Designing a minibinder against an Xcc1710-like domain

This site on the Xcc1710-like domain-containing protein from Pseudomonadota mixes two kinds of chemistry. Exposed hydrophobic side chains lie among glutamates and arginines, so a binder has to cover nonpolar surface while accommodating the charges beside it. All structures and outcomes here come from computational prediction, and none has been measured.

Target sequence: MKLHSSVTTGLLAITAYDARHIAVNGRPLTRSFLLTPQRLIEDWPPDSIDSLTESDLQAVAGLDCPIVLLGTGPRQRFPAPALLRPLIERRVGVEVMDTHAACRTYNILMAEGRDVAAALIIECAG

Starting binder: DALFLFEQYERSMELAYRDLRQRLAEAGNDEERAEAIADFKRQPRGNKAYYAELFEYWEKLNQ

Backbone model:
Amino acid sequence: MKLHSSVTTGLLAITAYDARHIAVNGRPLTRSFLLTPQRLIEDWPPDSIDSLTESDLQAVAGLDCPIVLLGTGPRQRFPAPALLRPLIERRVGVEVMDTHAACRTYNILMAEGRDVAAALIIECAG
Amino acid sequence: DALFLFEQYERSMELAYRDLRQRLAEAGNDEERAEAIADFKRQPRGNKAYYAELFEYWEKLNQ
């Protein structure tokens, strides 16, 4: 799906997605990644909610964003609360949703000027 | 202290509603509209239960 949005100069927006990829400023990504309006981090390891670790969320906490959108793949799935410890200790708001909802929500919040991170799980097609 | 978790639940529902509104505005057929509504209907109970679990975990961390 192509997202109709006004790309703000110098900021990173999600411009398209489908079952296999998410495009950031037109660049297609097929593996999970972290995104803020200023940073794209491609070496984020989880390929499903089942492989998510506390260390993966420590990387998210390092983004220092007060709001985190966790995209959990094709369906909303809730991680064990203990995995969120790095974020809860920092009083970071974690919003759990399916990955495509996270893409849409990230663009909305980014366009409002919000300091938001998206942690987007793309399940590998193997 | 726990107030931020209550605010997170409220935000989760606000964001779910905003996503539904956007999906309905962009839907090109009845199937897409029905899917958006179904996805939204599943969220209130799950979100409420999850943030209650986070609250319990937060309290354990502060013991």

The binder has 63 residues and meets the target with two helices. Each variant is made from the current lead, initially this starting design, and compared with it.

Variant 1. The binder's first helix takes leucine in place of Arg11 and phenylalanine in place of Gln22. Arg11 touches target Ile67 and forms a salt bridge with target Glu95, but lies near target Arg114; Gln22 rests on target Ile108. Predicted binding is stronger, and this becomes the current lead. Leu11 stays against Glu95, while Phe22 reaches target Met1, Leu3, Arg104 and Ile108. Broader packing and less charge repulsion may outweigh the lost salt bridge, though neither mutation is tested alone.

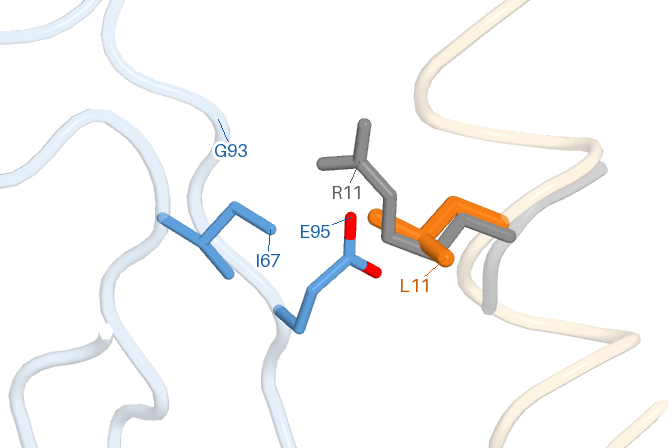
Leucine in place of Arg11 near target Ile67, Gly93 and Glu95, with the old side chain gray, the new one orange and target residues blue. Throughout, dashed lines are the polar contacts of just the one model drawn; a bond that most other predictions lack is treated as absent in the text.

Variant 2. Isoleucine goes in place of Asp1, a loop residue salt-bridged to target Arg91, and asparagine in place of Leu11, which lies against target Glu95. The variant scores below the current lead. Ile1 only grazes target Ile88 and Arg91, and Asn11 hardly reaches Glu95, so either weakened contact could be responsible.

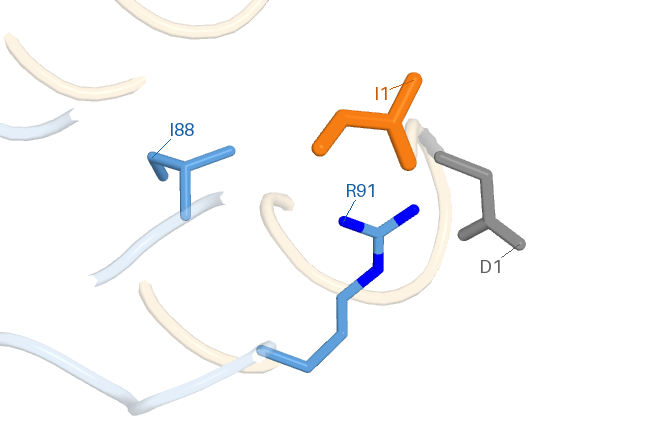
Isoleucine in place of Asp1, with target Ile88 and Arg91.

Variant 3. The first helix receives tryptophan in place of Arg23, which leans on target Arg104 despite their shared charge. The design ranks far worse. The binder can no longer be placed reliably, leaving its contacts unknown; the bulky ring may not fit here.

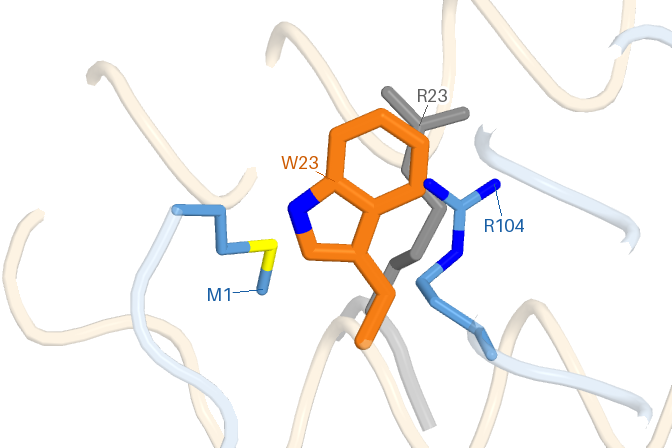
Tryptophan in place of Arg23, with target Met1 and Arg104.

Variant 4. Alanine goes in place of Ser12, a first-helix residue with a backbone hydrogen bond to target Glu95. Predicted binding is weaker. That bond survives removal of the hydroxyl, so the contacts do not explain the decline.

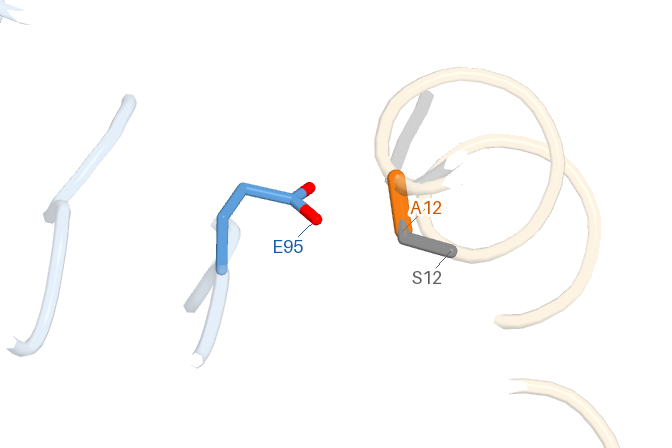
Alanine in place of Ser12, beside target Glu95.

Variant 5. The mutation is serine in place of Gln8, which sits on the first helix against target Gly93. The modelled interface improves, and the serine is carried forward. Ser8 hydrogen-bonds to target Glu95, plausibly giving that carboxylate a polar partner it has been short of since Arg11 was replaced. Binder Phe4 and Tyr57 also gain contact with target Ile88, and binder Trp58 with target Arg91.

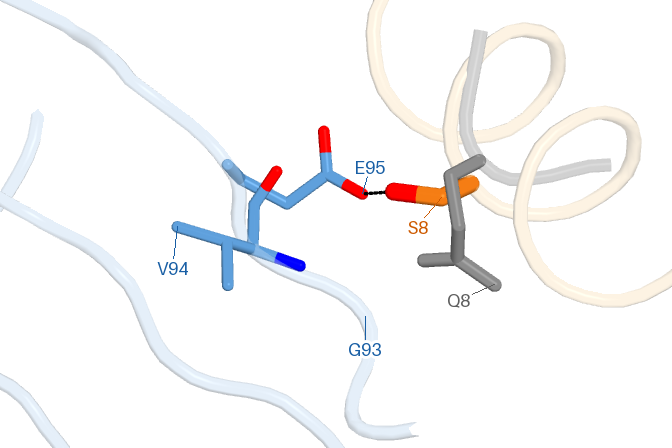
Serine in place of Gln8, with target Gly93, Val94 and Glu95.

Variant 6. Glutamate in place of Asp1 accompanies tryptophan in place of Glu53 on the second helix. The old residues only brush target Arg91 and Pro81, respectively. This is a poorer predicted binder. Trp53 covers target Ala80 and Pro81, but binder Tyr50 loses Pro81, and Glu1 finds no lasting partner. The new ring may merely displace an existing contact.

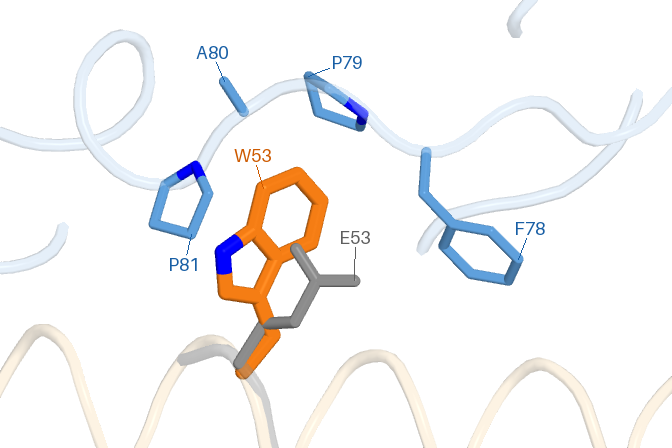
Tryptophan in place of Glu53, with target Phe78, Pro79, Ala80 and Pro81.

Variant 7. The second helix takes serine in place of Asn47 and methionine in place of Tyr50. Asn47 hydrogen-bonds to target Gln76, while Tyr50 nestles among target Phe78, Pro79, Pro81 and Leu84 and bonds to the Pro79 backbone. The modelled interface deteriorates sharply. Ser47 makes only glancing contacts, Met50 touches target Phe78 and Val96, and both hydrogen bonds disappear. Losing tyrosine's ring and hydroxyl is a likely cost, although the serine may contribute.

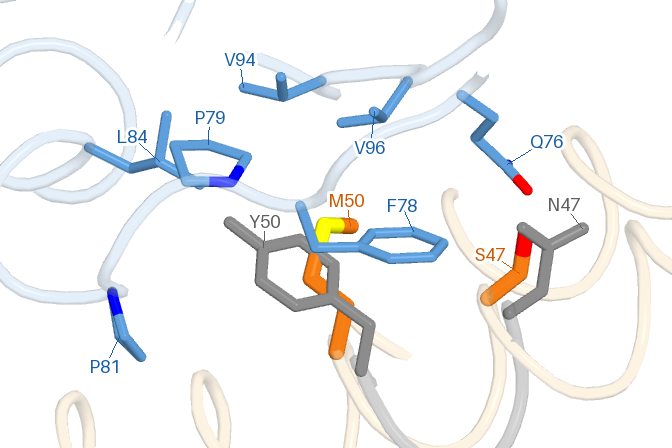
Methionine in place of Tyr50 and serine in place of Asn47, with target residues including Gln76, Phe78, Pro79 and Val96.

Variant 8. Valine goes in place of Phe4, which lies across target Ile88 and Arg91, and aspartate in place of Glu53, which skims target Pro81. Predicted binding is much weaker. Val4 retains only Arg91, and Asp53 remains marginal. Binder Ser8, Tyr57 and Trp58 also lose contacts, suggesting that the phenylalanine helps seat both helices, though its effect is not isolated.

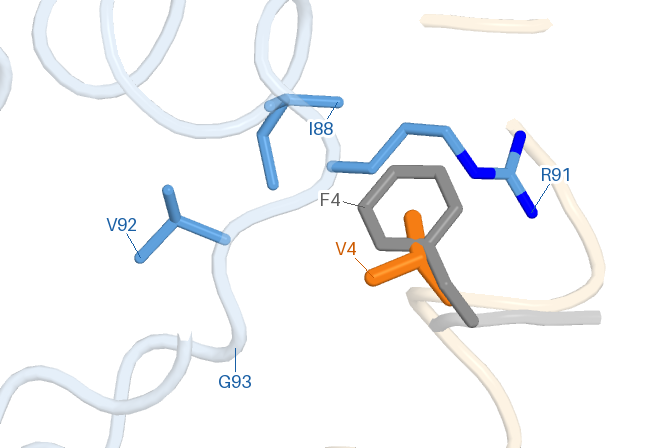
Valine in place of Phe4, with target Ile88, Arg91, Val92 and Gly93.

Variant 9. Methionine in place of Arg23 is paired with isoleucine in place of Asn47. Arg23 adjoins target Arg104, and Asn47 hydrogen-bonds to target Gln76. The pair scores above the current lead and replaces it. Met23 keeps the Arg104 contact without a like charge, and Ile47 meets target Phe78. Binder Tyr50 moves its hydrogen bond from the backbone of target Pro79 to that of Val94, and binder Ser12 adds a bond to target Glu95. Reduced repulsion and better nonpolar matching could both help.

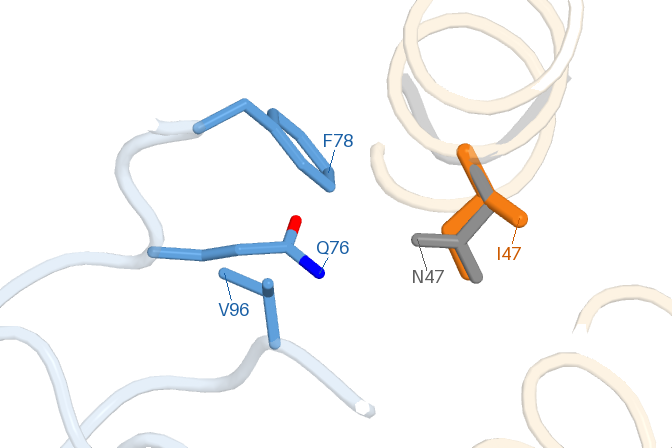
Isoleucine in place of Asn47, with target Gln76, Phe78 and Val96.

Variant 10. Alanine goes in place of Ser12, whose hydroxyl now bonds to target Glu95, and glutamate in place of Tyr17, a first-helix residue without stable target contact. Predicted binding is essentially unchanged, and the current lead stays. The hydroxyl's bond is lost, binder Ile47 leaves target Phe78, and binder Tyr50 returns to target Pro79 and Pro81, perhaps compensating.

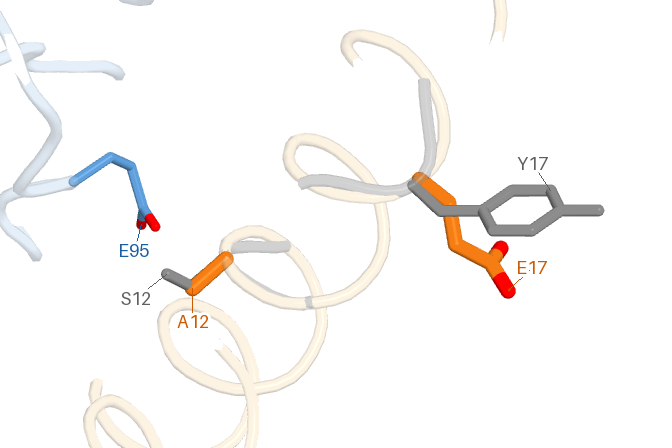
Alanine in place of Ser12 and glutamate in place of Tyr17, with target Glu95.

Variant 11. The second helix receives proline in place of Ala52, which has no persistent target partner. The variant scores far below the current lead. Pro52 has no partner either, but the binder shifts, and its Ser8 and Leu11 lose their contacts with target Glu95. Proline lacks the amide hydrogen needed for helical bonding and probably distorts the helix.

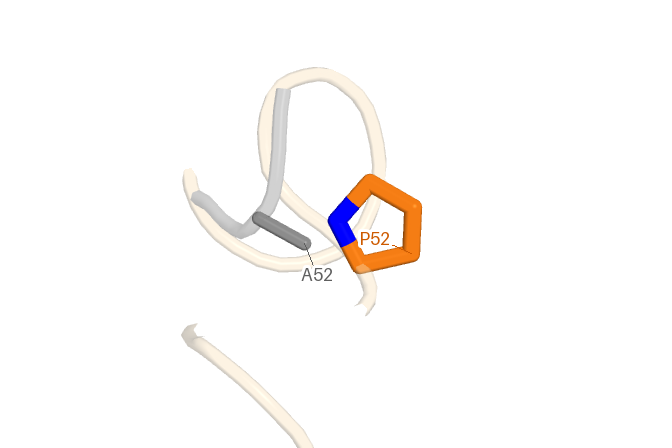
Proline in place of Ala52, with the old binder laid onto the new pose.

Variant 12. Glutamine goes in place of Glu35, a second-helix residue outside the interface. The design ranks about the same and is not kept. Gln35 also stays clear of the target, so this charge appears to matter little.

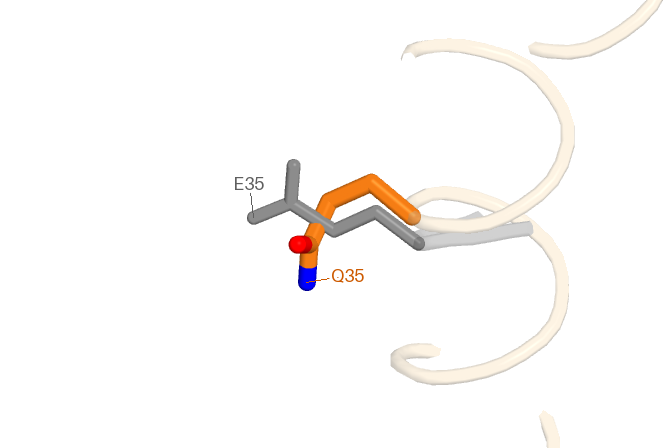
Glutamine in place of Glu35, with no target residue nearby.

Variant 13. Arginine in place of Ala25 and glutamate in place of Lys60 alter a noncontacting position on each helix. The modelled interface holds level, and neither mutation is retained. Both new charges seem too remote from the target to count.

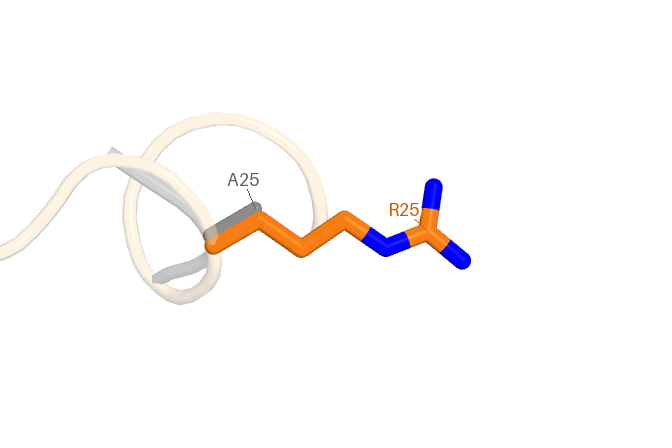
Arginine in place of Ala25, with no target residue close enough to draw.

Variant 14. Arginine in place of Ala25, which makes no regular target contact, is now tried alone. It scores level with the current lead, which stands. Arg25 again finds no partner, making it unlikely that the preceding pair concealed opposing effects.

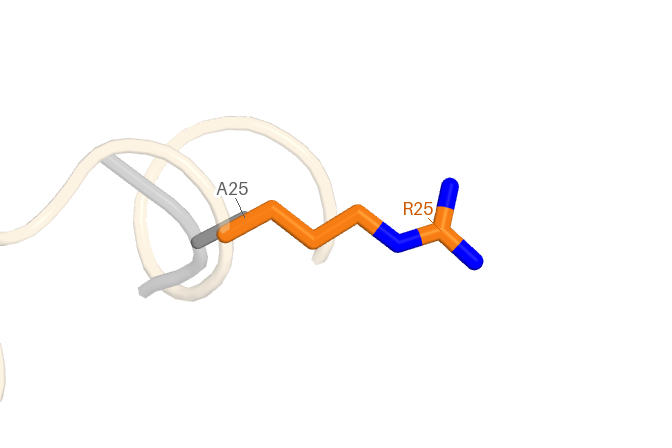
Arginine in place of Ala25, with no target residue in view.

Variant 15. Alanine in place of Ser12, a hydrogen-bond partner of target Glu95, comes with glutamate in place of Arg21, off the interface on the first helix. Predicted binding hardly moves, and neither is adopted. Glu21 remains unengaged, while the hydroxyl's bond disappears and binder Ile47 and Tyr50 rearrange as in variant 10. That rearrangement probably follows from the shared alanine.

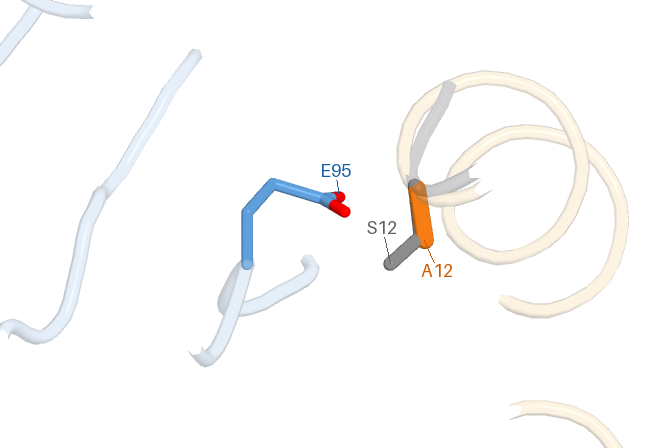
Alanine in place of Ser12, next to target Glu95.

Variant 16. The binder takes glutamate in place of Tyr17 and, on its second helix, aspartate in place of Glu59. Neither old residue consistently touches the target. The ranking is similar, leaving the current lead in place. The replacements also lack target contacts, which likely explains the tolerance.

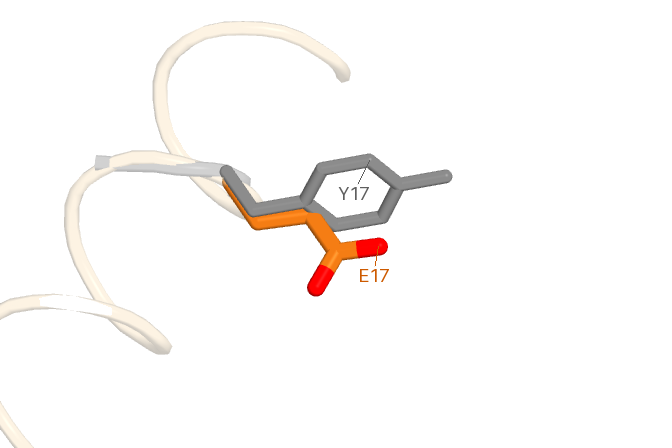
Glutamate in place of Tyr17, with no target residue nearby.

Variant 17. Alanine in place of Ser12, which bonds to target Glu95, is combined with proline in place of the noncontacting Ala52. The result is a far poorer predicted binder. Ala12 touches Glu95 without a hydrogen bond, and binder Ser8, Ile47 and Tyr50 lose interactions, despite new contacts elsewhere. Proline is the probable cause, since it is also very damaging alone.

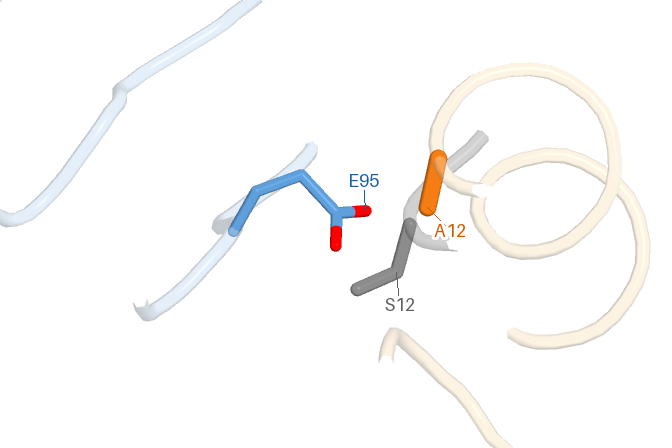
Alanine in place of Ser12, shown with target Glu95.

Variant 18. Arginine goes in place of both Ala25 and the second helix's Ile37, neither of which holds a target contact. Predicted binding stays about the same, and the mutations are not kept. Neither arginine engages the target, and binder Ile47 loses target Phe78 at no evident cost.

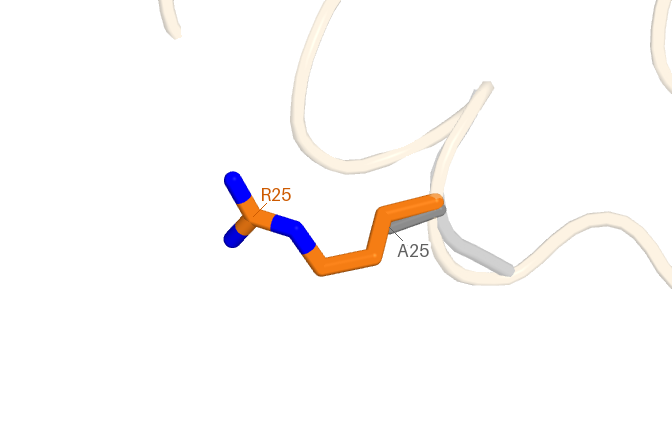
Arginine in place of Ala25, with no target residue within drawing range.

The best design is variant 9, which ranks far better than the start and has a confidently predicted interface. It carries Ser8, Leu11, Phe22, Met23 and Ile47.

Final binder: DALFLFESYELSMELAYRDLRFMLAEAGNDEERAEAIADFKRQPRGIKAYYAELFEYWEKLNQ

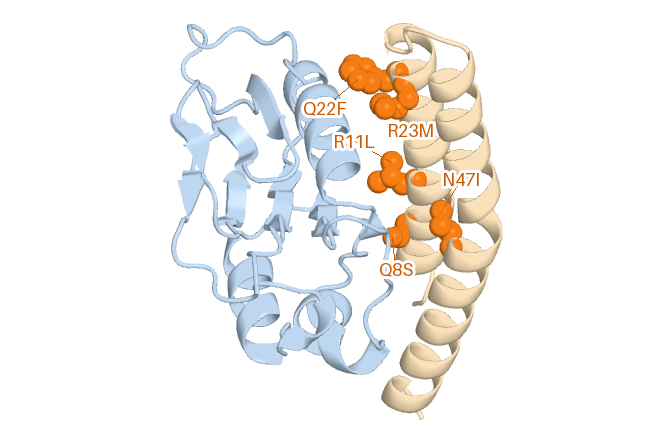
The final complex, with the target pale blue, the binder pale orange and side chains that differ from the start as orange spheres.

On the binder's first helix, the predictions favor an aromatic ring at position 4 against target Ile88 and Arg91, and a small hydrogen-bond donor at 8 for target Glu95. Leucines at 11 and 15 flank that glutamate. Serine is the safer choice at 12, although alanine is tolerated in the later paired variants without proline. Binder Arg18 and Asp19, never varied, form salt bridges with target Glu112 and Arg104. Around Arg104, the favored design has phenylalanine at 22 and a flexible, neutral methionine at 23, each introduced alongside another mutation.

On the second helix, the predictions favor a nonpolar residue at 47 against target Phe78 and tyrosine at 50, which combines packing with a hydrogen bond to the target backbone. Binder Leu54, Tyr57 and Trp58, also never varied, cover target Pro81, Ala82, Ile88 and Arg91. The modelling argues against proline at 52, tryptophan at 23 and, from paired mutations only, giving up the rings at 4 and 50. Charge changes away from the interface bring no predicted gain.